The target is a helix-turn-helix transcriptional regulator from Lactobacillaceae.

Target sequence: MKINDILTRELKDPKFAEAYHADKEKSASALALYHTREEAGLTQADLAERANVPQSTIARIERGDNVTFDKLAEIAHAMGKTIKIEFTQ

Starting binder, an antibody Fv with a heavy (VH) and a light (VL) chain: VH: EVQLVESGGGLVKPGGSLRLSCAASGYTVSDYYTHWVRQAPGKGLEWIGYIHAKLDSIHYNEKFKTRFTISVDKAKNSAYLQMNSLRAEDTAVYYCTRADKANGTLLYWGQGTLVTVSS VL: DIQMTQSPSSLSASVGDRVTITCRASEDVGLDLAWYQQKPGKVPKLLIYDADKLQTGVPSRFSGTGSGTDYTLTISSLQPEDVATYFCQQLSLGTYTFGQGTKLEIK

This is the structural model for those sequences.
Amino acid sequence: MKINDILTRELKDPKFAEAYHADKEKSASALALYHTREEAGLTQADLAERANVPQSTIARIERGDNVTFDKLAEIAHAMGKTIKIEFTQ
Amino acid sequence: EVQLVESGGGLVKPGGSLRLSCAASGYTVSDYYTHWVRQAPGKGLEWIGYIHAKLDSIHYNEKFKTRFTISVDKAKNSAYLQMNSLRAEDTAVYYCTRADKANGTLLYWGQGTLVTVSS
Amino acid sequence: DIQMTQSPSSLSASVGDRVTITCRASEDVGLDLAWYQQKPGKVPKLLIYDADKLQTGVPSRFSGTGSGTDYTLTISSLQPEDVATYFCQQLSLGTYTFGQGTKLEIK
């Protein structure tokens, strides 16, 4: 089951939806990076080497620290992915 | 013990070409990022580019992309910098470096090889 | 291209002084920032990685701080052997850019 399918199901719960929307911007890139990396079978060290960024940078992003869009895009590209942005309610 | 030794520097006329070598020992060169960096006399450091042969990852400073080529020969455990269409401003000491695998900083440096471009 | 600007270009200080060198990036480099020391006639040596982490074997009088576009190297008590040129270097977005260097001398 994909993470988006899990989120769609859980977001039907009003209490979960309220908590998720309160924190979602802080965790969105962290969650997306974590699951995309895990699906590719890469450790944080593997992805850091592939993307040529410090391993600490991967760890900070997955922990929820701020990241520029350009840096996140470069990391996604190292996994053969592109970033899709949707504005939602 | 990790060591890098540059060679192949010397005097070359403008418009000429030169290939620098970086002999690596104590590790397998194709498993790490190798960078080339230069320093003109009395000036600062200038990054040229990197290669990771195993990952097939090569990237150049845009300033050099059309004239300089970085490569690896796995059998000789060496990296190379091919420099073409050399100009007087290319006069510098050229270093090869191996980046730290975890943080990407330029941790191991060779002694450098001097390239002089002069009529 | 990310540009790195160091300040000052040179400075002269006395043994025991606190020395501060700054580095400004033209855009956010996200703590992907290193500091190097190059003593006269020597190859560069890594001092600080990840903006504030001390490389093994580097004396604790060296420290780094900063975030975003603004970064600082501090020498808490200048020693005679610290005469060198210091370079900051960004490694964000798959490129490596050095600052122009700061030459440090003893008065």

Every structure and every binding outcome described here was computed, and none was measured in a laboratory.

## Mutant 1: VH A102P and VL L91V

The first mutant changed two CDR loops of the starting design, which served as the baseline: A102P in CDR-H3 and L91V in CDR-L3. Residues are numbered sequentially along each chain. The predicted affinity of this mutant, set against the baseline, came out far behind.

In the baseline, the backbone of VH Ala102 hydrogen-bonded to the backbone of the target's Gln55, while VL Leu91 packed against the target's Pro54. The mutant could not be placed on the target with confidence, so its own contacts are unknown. Proline's rigid ring restricts the backbone, which may have been a poor match for a position that bonds through its backbone. The L91V mutation was not tested apart from it. The baseline stayed as it was.

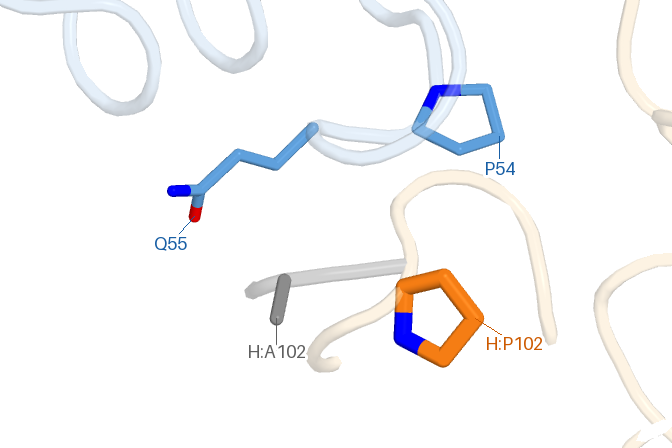
VH A102P laid onto the earlier design's pose, with the old side chain gray, the new one orange and the target's Pro54 and Gln55 blue. Each close-up shows one of several predicted models, with close polar atoms joined by dashes; the description keeps to bonds found in a majority of the models.

## Mutant 2: VL G94H

This mutant carried a single mutation, G94H, in CDR-L3. It was predicted to show stronger binding than the baseline.

VL Gly94 had made no lasting contact with the target. His94 hydrogen-bonded to the target's Glu74 and packed against it. Two contacts elsewhere disappeared: VH His52 no longer packed on Glu49, nor VL Leu91 on Pro54. The likely gain was a polar side chain able to reach an acidic residue, where glycine had none to offer. G94H was carried forward into the new baseline.

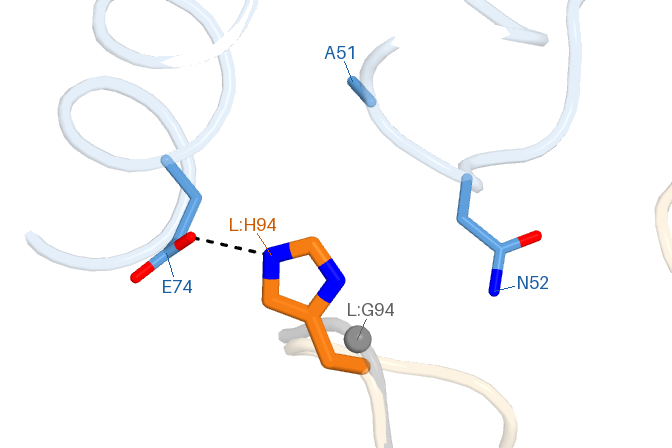
VL G94H beside the target's Ala51, Asn52 and Glu74.

## Mutant 3: VH L55V and N103Y, VL S92G

Three mutations came together: L55V in CDR-H2, N103Y in CDR-H3 and S92G in CDR-L3. A quick pass on the trio: it seemed to hurt predicted binding badly.

VH Leu55 had packed on the target's Glu49 and Arg50, VH Asn103 had only grazed Pro54, and VL Ser92 had hydrogen-bonded to Lys71. No trustworthy placement emerged for the mutant. Glycine has no side chain with which to replace serine's polar group, so the bond to Lys71 may have been missed, but the three mutations cannot be separated. The baseline was kept.

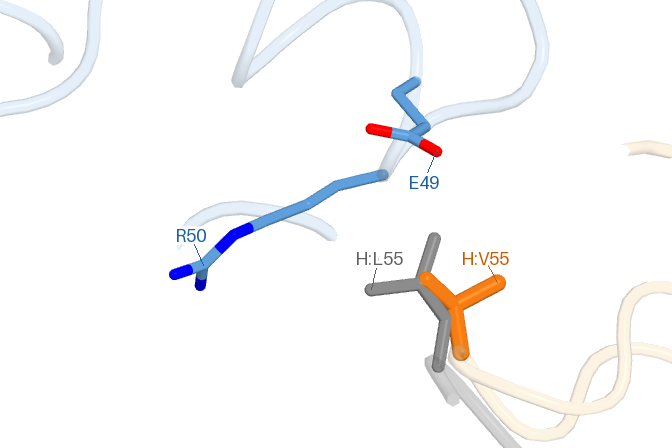
VH L55V beside the target's Glu49 and Arg50.

## Mutant 4: VH Y33N, VL G30F and H94Q

This mutant combined Y33N in CDR-H1, G30F in CDR-L1 and H94Q in CDR-L3. Its predicted affinity, set against the baseline, came out far behind.

VH Tyr33 had hydrogen-bonded to the backbone of the target's Glu49 and packed on Glu49 and Asn52. VL Gly30 had used its backbone to hydrogen-bond to Arg60, and VL His94 had held Glu74. Again the model settled on no reliable pose. Asparagine lacks the aromatic ring that Tyr33 had laid against the target, which may have contributed, though no single mutation can be blamed. The baseline did not change.

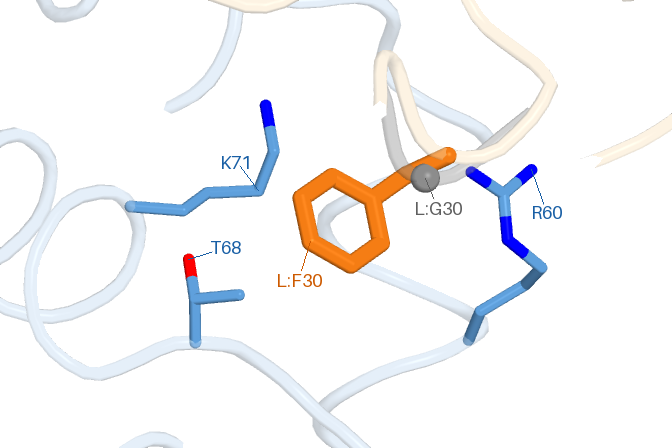
VL G30F beside the target's Arg60, Thr68 and Lys71.

## Mutant 5: VL L93W

A single mutation, L93W, was made in CDR-L3. The mutant was predicted to show much weaker binding than the baseline.

VL Leu93 had packed on the target's Asp70 and Lys71, and Trp93 packed on the same two residues. The differences lay nearby: VL Asp28 stopped packing on Thr68, and the backbone of VL Val29 lost its hydrogen bond to Lys71, while the backbone of VL Ser92 gained one to Lys71. Tryptophan's bulk may have disturbed the neighboring light-chain contacts. The baseline was retained.

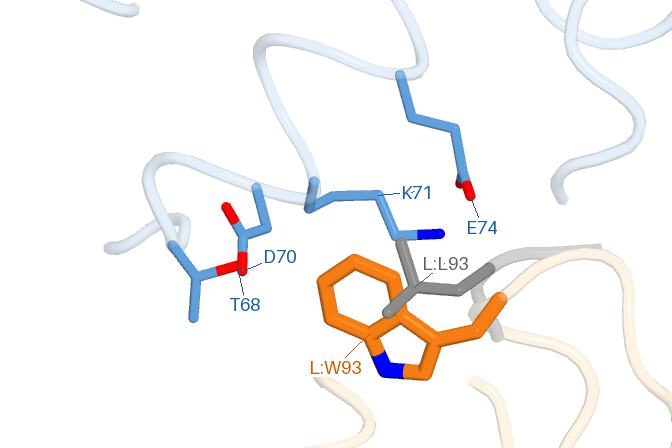
VL L93W beside the target's Thr68, Asp70, Lys71 and Glu74.

## Mutant 6: VH D31S, Y33I and L55M

Three heavy-chain mutations were combined: D31S and Y33I in CDR-H1, and L55M in CDR-H2. A quick pass on them: they seemed to hurt predicted binding severely.

VH Asp31 had made only marginal contact with the target's Glu49. VH Tyr33 had bonded to the backbone of Glu49 and packed on Glu49 and Asn52, and VH Leu55 had packed on Glu49 and Arg50. The mutant's pose was too uncertain to read. Isoleucine offers neither a ring nor a polar group at position 33, a plausible part of the loss, but the trio was not split. The baseline held.

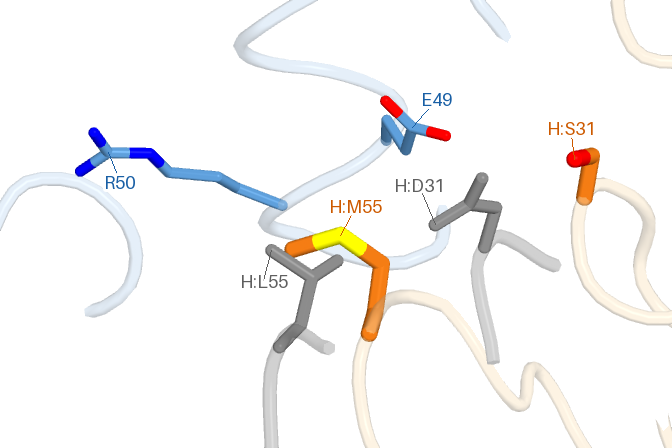
VH L55M and D31S beside the target's Glu49 and Arg50.

## Mutant 7: VH Y33H and G104K, VL G30D

This mutant joined Y33H in CDR-H1, G104K in CDR-H3 and G30D in CDR-L1. Its predicted affinity, set against the baseline, came out ahead.

VH His33 kept the packing on the target's Glu49 and Asn52, but hydrogen-bonded to Asn52 instead of the backbone of Glu49. VH Gly104 had made no lasting contact, whereas Lys104 formed a salt bridge with Glu49 and packed on Glu49, Asn52 and Val53. VL Asp30 kept the backbone bond to Arg60 and added salt bridges to Arg60 and Lys71, although VL Asp32 lost its own with Arg60. New side chains of opposite charge to the target residues they met probably helped, but the mutations were not tested singly. All three joined the baseline.

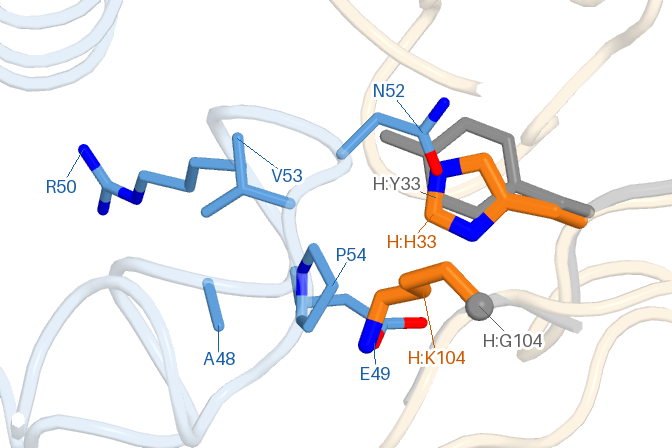
VH Y33H and G104K beside the target's Ala48, Glu49, Arg50, Asn52, Val53 and Pro54.

## Mutant 8: VH Y32H and A102S, VL Y96D

The mutations were Y32H in CDR-H1, A102S in CDR-H3 and Y96D in CDR-L3. The mutant was predicted to show binding on par with the baseline.

VH residue 32 made slight contact with the target's Glu49 as tyrosine and as histidine. VH Ser102 preserved the backbone-to-backbone bond with Gln55, as might be expected of another small residue. VL Tyr96 had only brushed Asn52, and Asp96 lost even that, while VL Asp32 regained a salt bridge with Arg60. None of the three was carried forward.

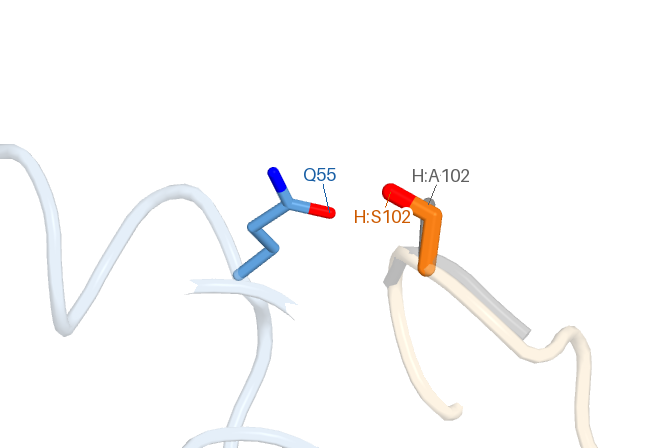
VH A102S beside the target's Gln55.

## Mutant 9: VH Y32N

One mutation, Y32N, was made in CDR-H1. A quick pass on it: it seemed neutral for predicted binding.

The contact with the target's Glu49 was minor before and after, so there was probably little to lose. Elsewhere, VL Asp30 began packing on Thr68 and VH Lys104 stopped packing on Asn52. The baseline kept Tyr32.

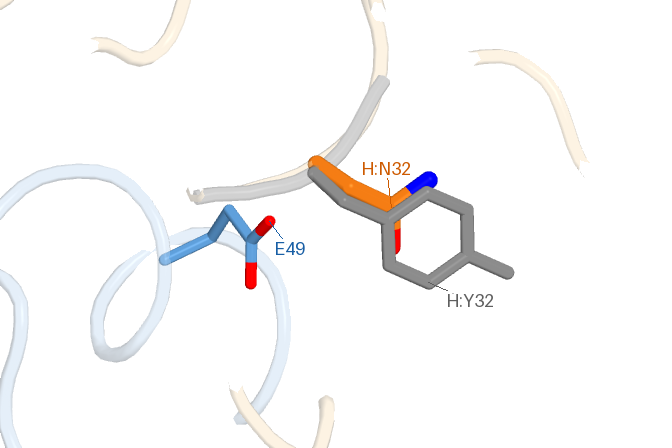
VH Y32N beside the target's Glu49.

## Mutant 10: VL V29I

This mutant carried V29I alone, in CDR-L1. Its predicted affinity, set against the baseline, came out even.

Valine and isoleucine are both greasy and similar in size, which may be why little changed, and each made only passing contact with the target's Lys71. VL Asp32 no longer packed on Pro54, with no visible cost. The baseline kept Val29.

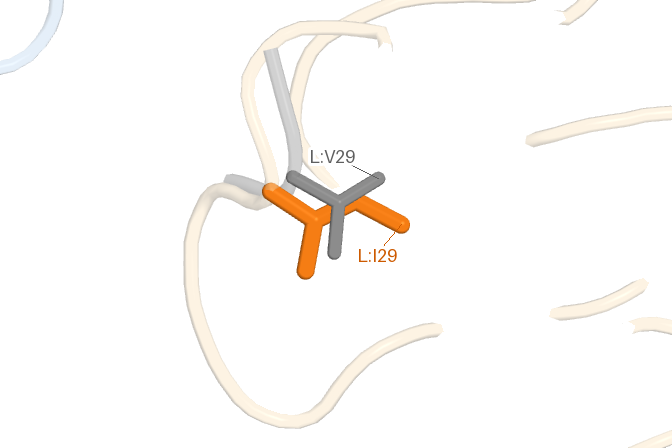
VL V29I, with no target residue close enough to be drawn.

## Mutant 11: VH Y32S and VL L91F

Two mutations were paired: Y32S in CDR-H1 and L91F in CDR-L3. The mutant was predicted to show stronger binding than the baseline.

VH Ser32 touched the target's Glu49 as lightly as Tyr32 had. VL Leu91 had by then only skimmed Asn52, whereas Phe91 packed on Pro54. VL Asp32 lost its packing on Pro54, and VL His94 its packing on Ala51. The larger aromatic side chain may account for the new packing on proline, but L91F was never tried without Y32S. Both mutations entered the baseline.

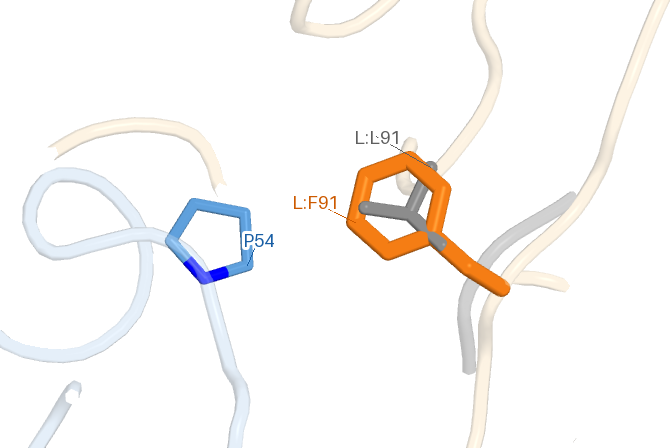
VL L91F beside the target's Pro54.

## Mutant 12: VH K101R, A102V and N103Y

Three neighbors in CDR-H3 changed together: K101R, A102V and N103Y. A quick pass on the set: it seemed to hurt predicted binding.

VH Arg101 kept the salt bridge with the target's Glu49. VH Val102 kept the backbone bond to Gln55 and also packed on it, and VH Tyr103 met Pro54 as faintly as Asn103 had. VL Leu93 gained packing on Lys71, while VL Tyr96 lost a hydrogen bond to Asn52. These contacts do not clearly explain the decline. The baseline was unchanged.

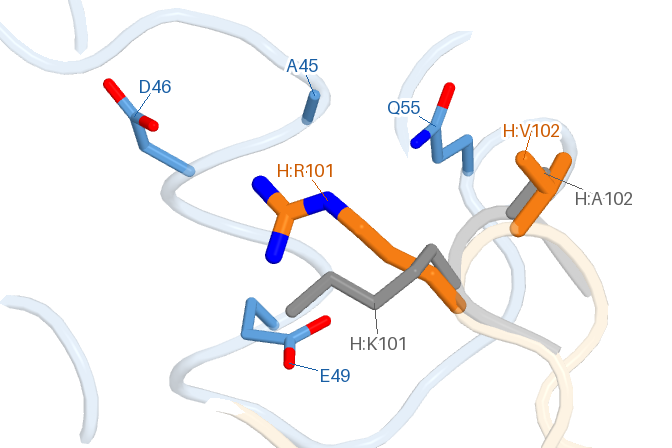
VH A102V and K101R beside the target's Ala45, Asp46, Glu49 and Gln55.

## Mutant 13: VH K101Y and VL D50A

This mutant paired K101Y in CDR-H3 with D50A in CDR-L2. Its predicted affinity, set against the baseline, came out far behind.

VH Lys101 had formed a salt bridge with the target's Glu49, and Tyr101 scarcely met that residue. VL Asp50 had hydrogen-bonded to Ser56, and Ala50 made no lasting contact. The hydrogen bond from VL Tyr96 to Asn52 also vanished. Each mutation removed a charged side chain that had been in use, a likely cause of the drop, though their shares are unknown. The baseline stood.

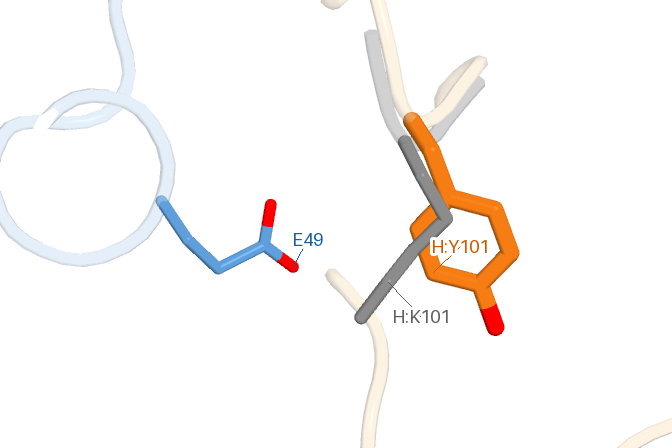
VH K101Y beside the target's Glu49.

## Mutant 14: VH A102K and VL F91N

A102K in CDR-H3 was combined with F91N in CDR-L3. The mutant was predicted to show weaker binding than the baseline.

VH Lys102 kept the backbone bond to the target's Gln55. VL Phe91 had packed on Pro54, while Asn91 hardly met it, perhaps because asparagine is smaller and polar. VL Asp30 lost its salt bridge with Arg60, despite new packing by VL Asp32 on Pro54, Leu93 on Lys71 and His94 on Ala51. The two mutations were not separated, and neither was kept.

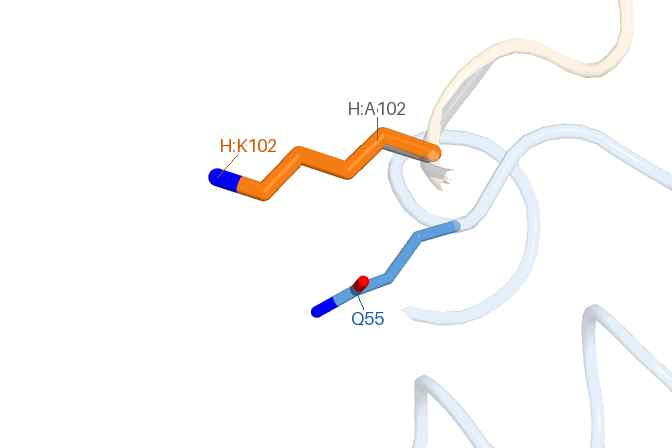
VH A102K beside the target's Gln55.

## Mutant 15: VL D30E

The mutation was D30E, alone, in CDR-L1. A quick pass on it: it seemed neutral for predicted binding.

VL Asp30 had formed salt bridges with the target's Arg60 and Lys71 and packed on Thr68. Glu30 kept the one to Lys71, met Arg60 through a backbone hydrogen bond instead, and added bonds to Thr68. Both side chains carry a negative charge, which probably explains the even result. Asp30 remained in the baseline.

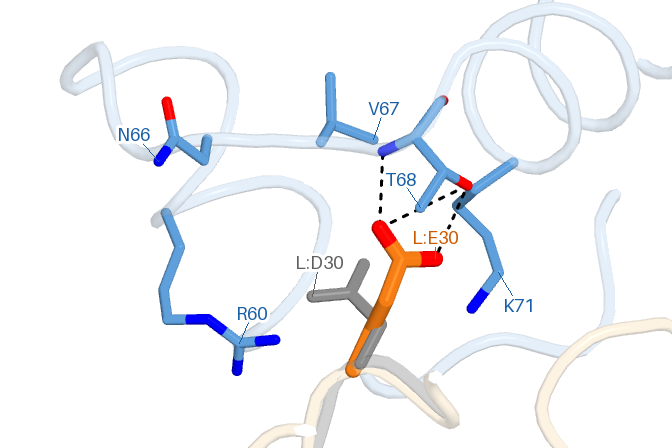
VL D30E beside the target's Arg60, Asn66, Val67, Thr68 and Lys71.

## What this target wants from a binder

The best design was the baseline set by mutant 11. It carried VH Y32S, Y33H and G104K with VL G30D, L91F and G94H, and was predicted to bind far more strongly than the start, through an interface modeled with moderate confidence.

Best design: VH: EVQLVESGGGLVKPGGSLRLSCAASGYTVSDSHTHWVRQAPGKGLEWIGYIHAKLDSIHYNEKFKTRFTISVDKAKNSAYLQMNSLRAEDTAVYYCTRADKANKTLLYWGQGTLVTVSS VL: DIQMTQSPSSLSASVGDRVTITCRASEDVDLDLAWYQQKPGKVPKLLIYDADKLQTGVPSRFSGTGSGTDYTLTISSLQPEDVATYFCQQFSLHTYTFGQGTKLEIK

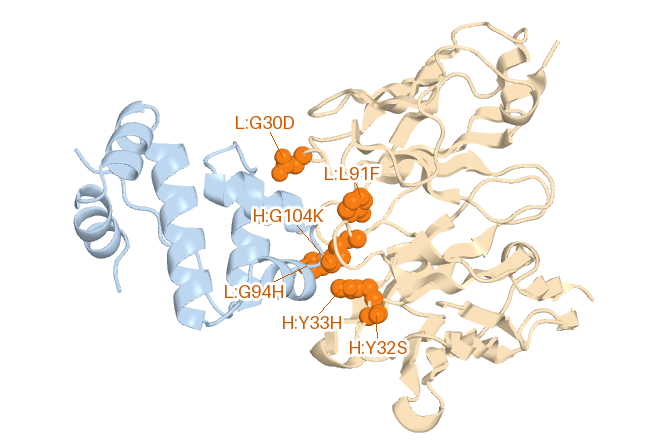
The whole final complex, with the target pale blue, the binder pale orange and the side chains that differ from the start shown as orange spheres.

The predictions favored pairing opposite charges. The target's Glu49 sat among VH Lys101, Lys104, His33 and His52, so basic or polar side chains appear to suit that region. Replacing Lys101 with tyrosine accompanied a large predicted loss, although VL D50A was also present. On the light chain, the target's Arg60 and Lys71 favored an acid at position 30, where aspartate and glutamate were predicted to perform alike, with Asp32 alongside.

VL His94 suited the target's Glu74, the clearest predicted gain because it was tested alone. VL Leu93 is best left in place, since tryptophan alone was predicted to be much worse. VL Phe91 appeared to suit Pro54, and VL Asp50 appeared useful for its bond to Ser56, but both rest on paired mutations.

VH position 33 favored a ring that can also hydrogen-bond, as tyrosine or histidine; asparagine and isoleucine appeared only in mutants that fell far behind. The same was true of valine and methionine at VH position 55, so leucine is the safer choice there. At VH position 102, where the backbone bonds to Gln55, alanine or serine looked safe and proline looked risky, while valine and lysine kept the bond in mutants that were still predicted to be worse. VH position 32 tolerated several residues and VL position 29 tolerated isoleucine, so neither seems to offer much leverage.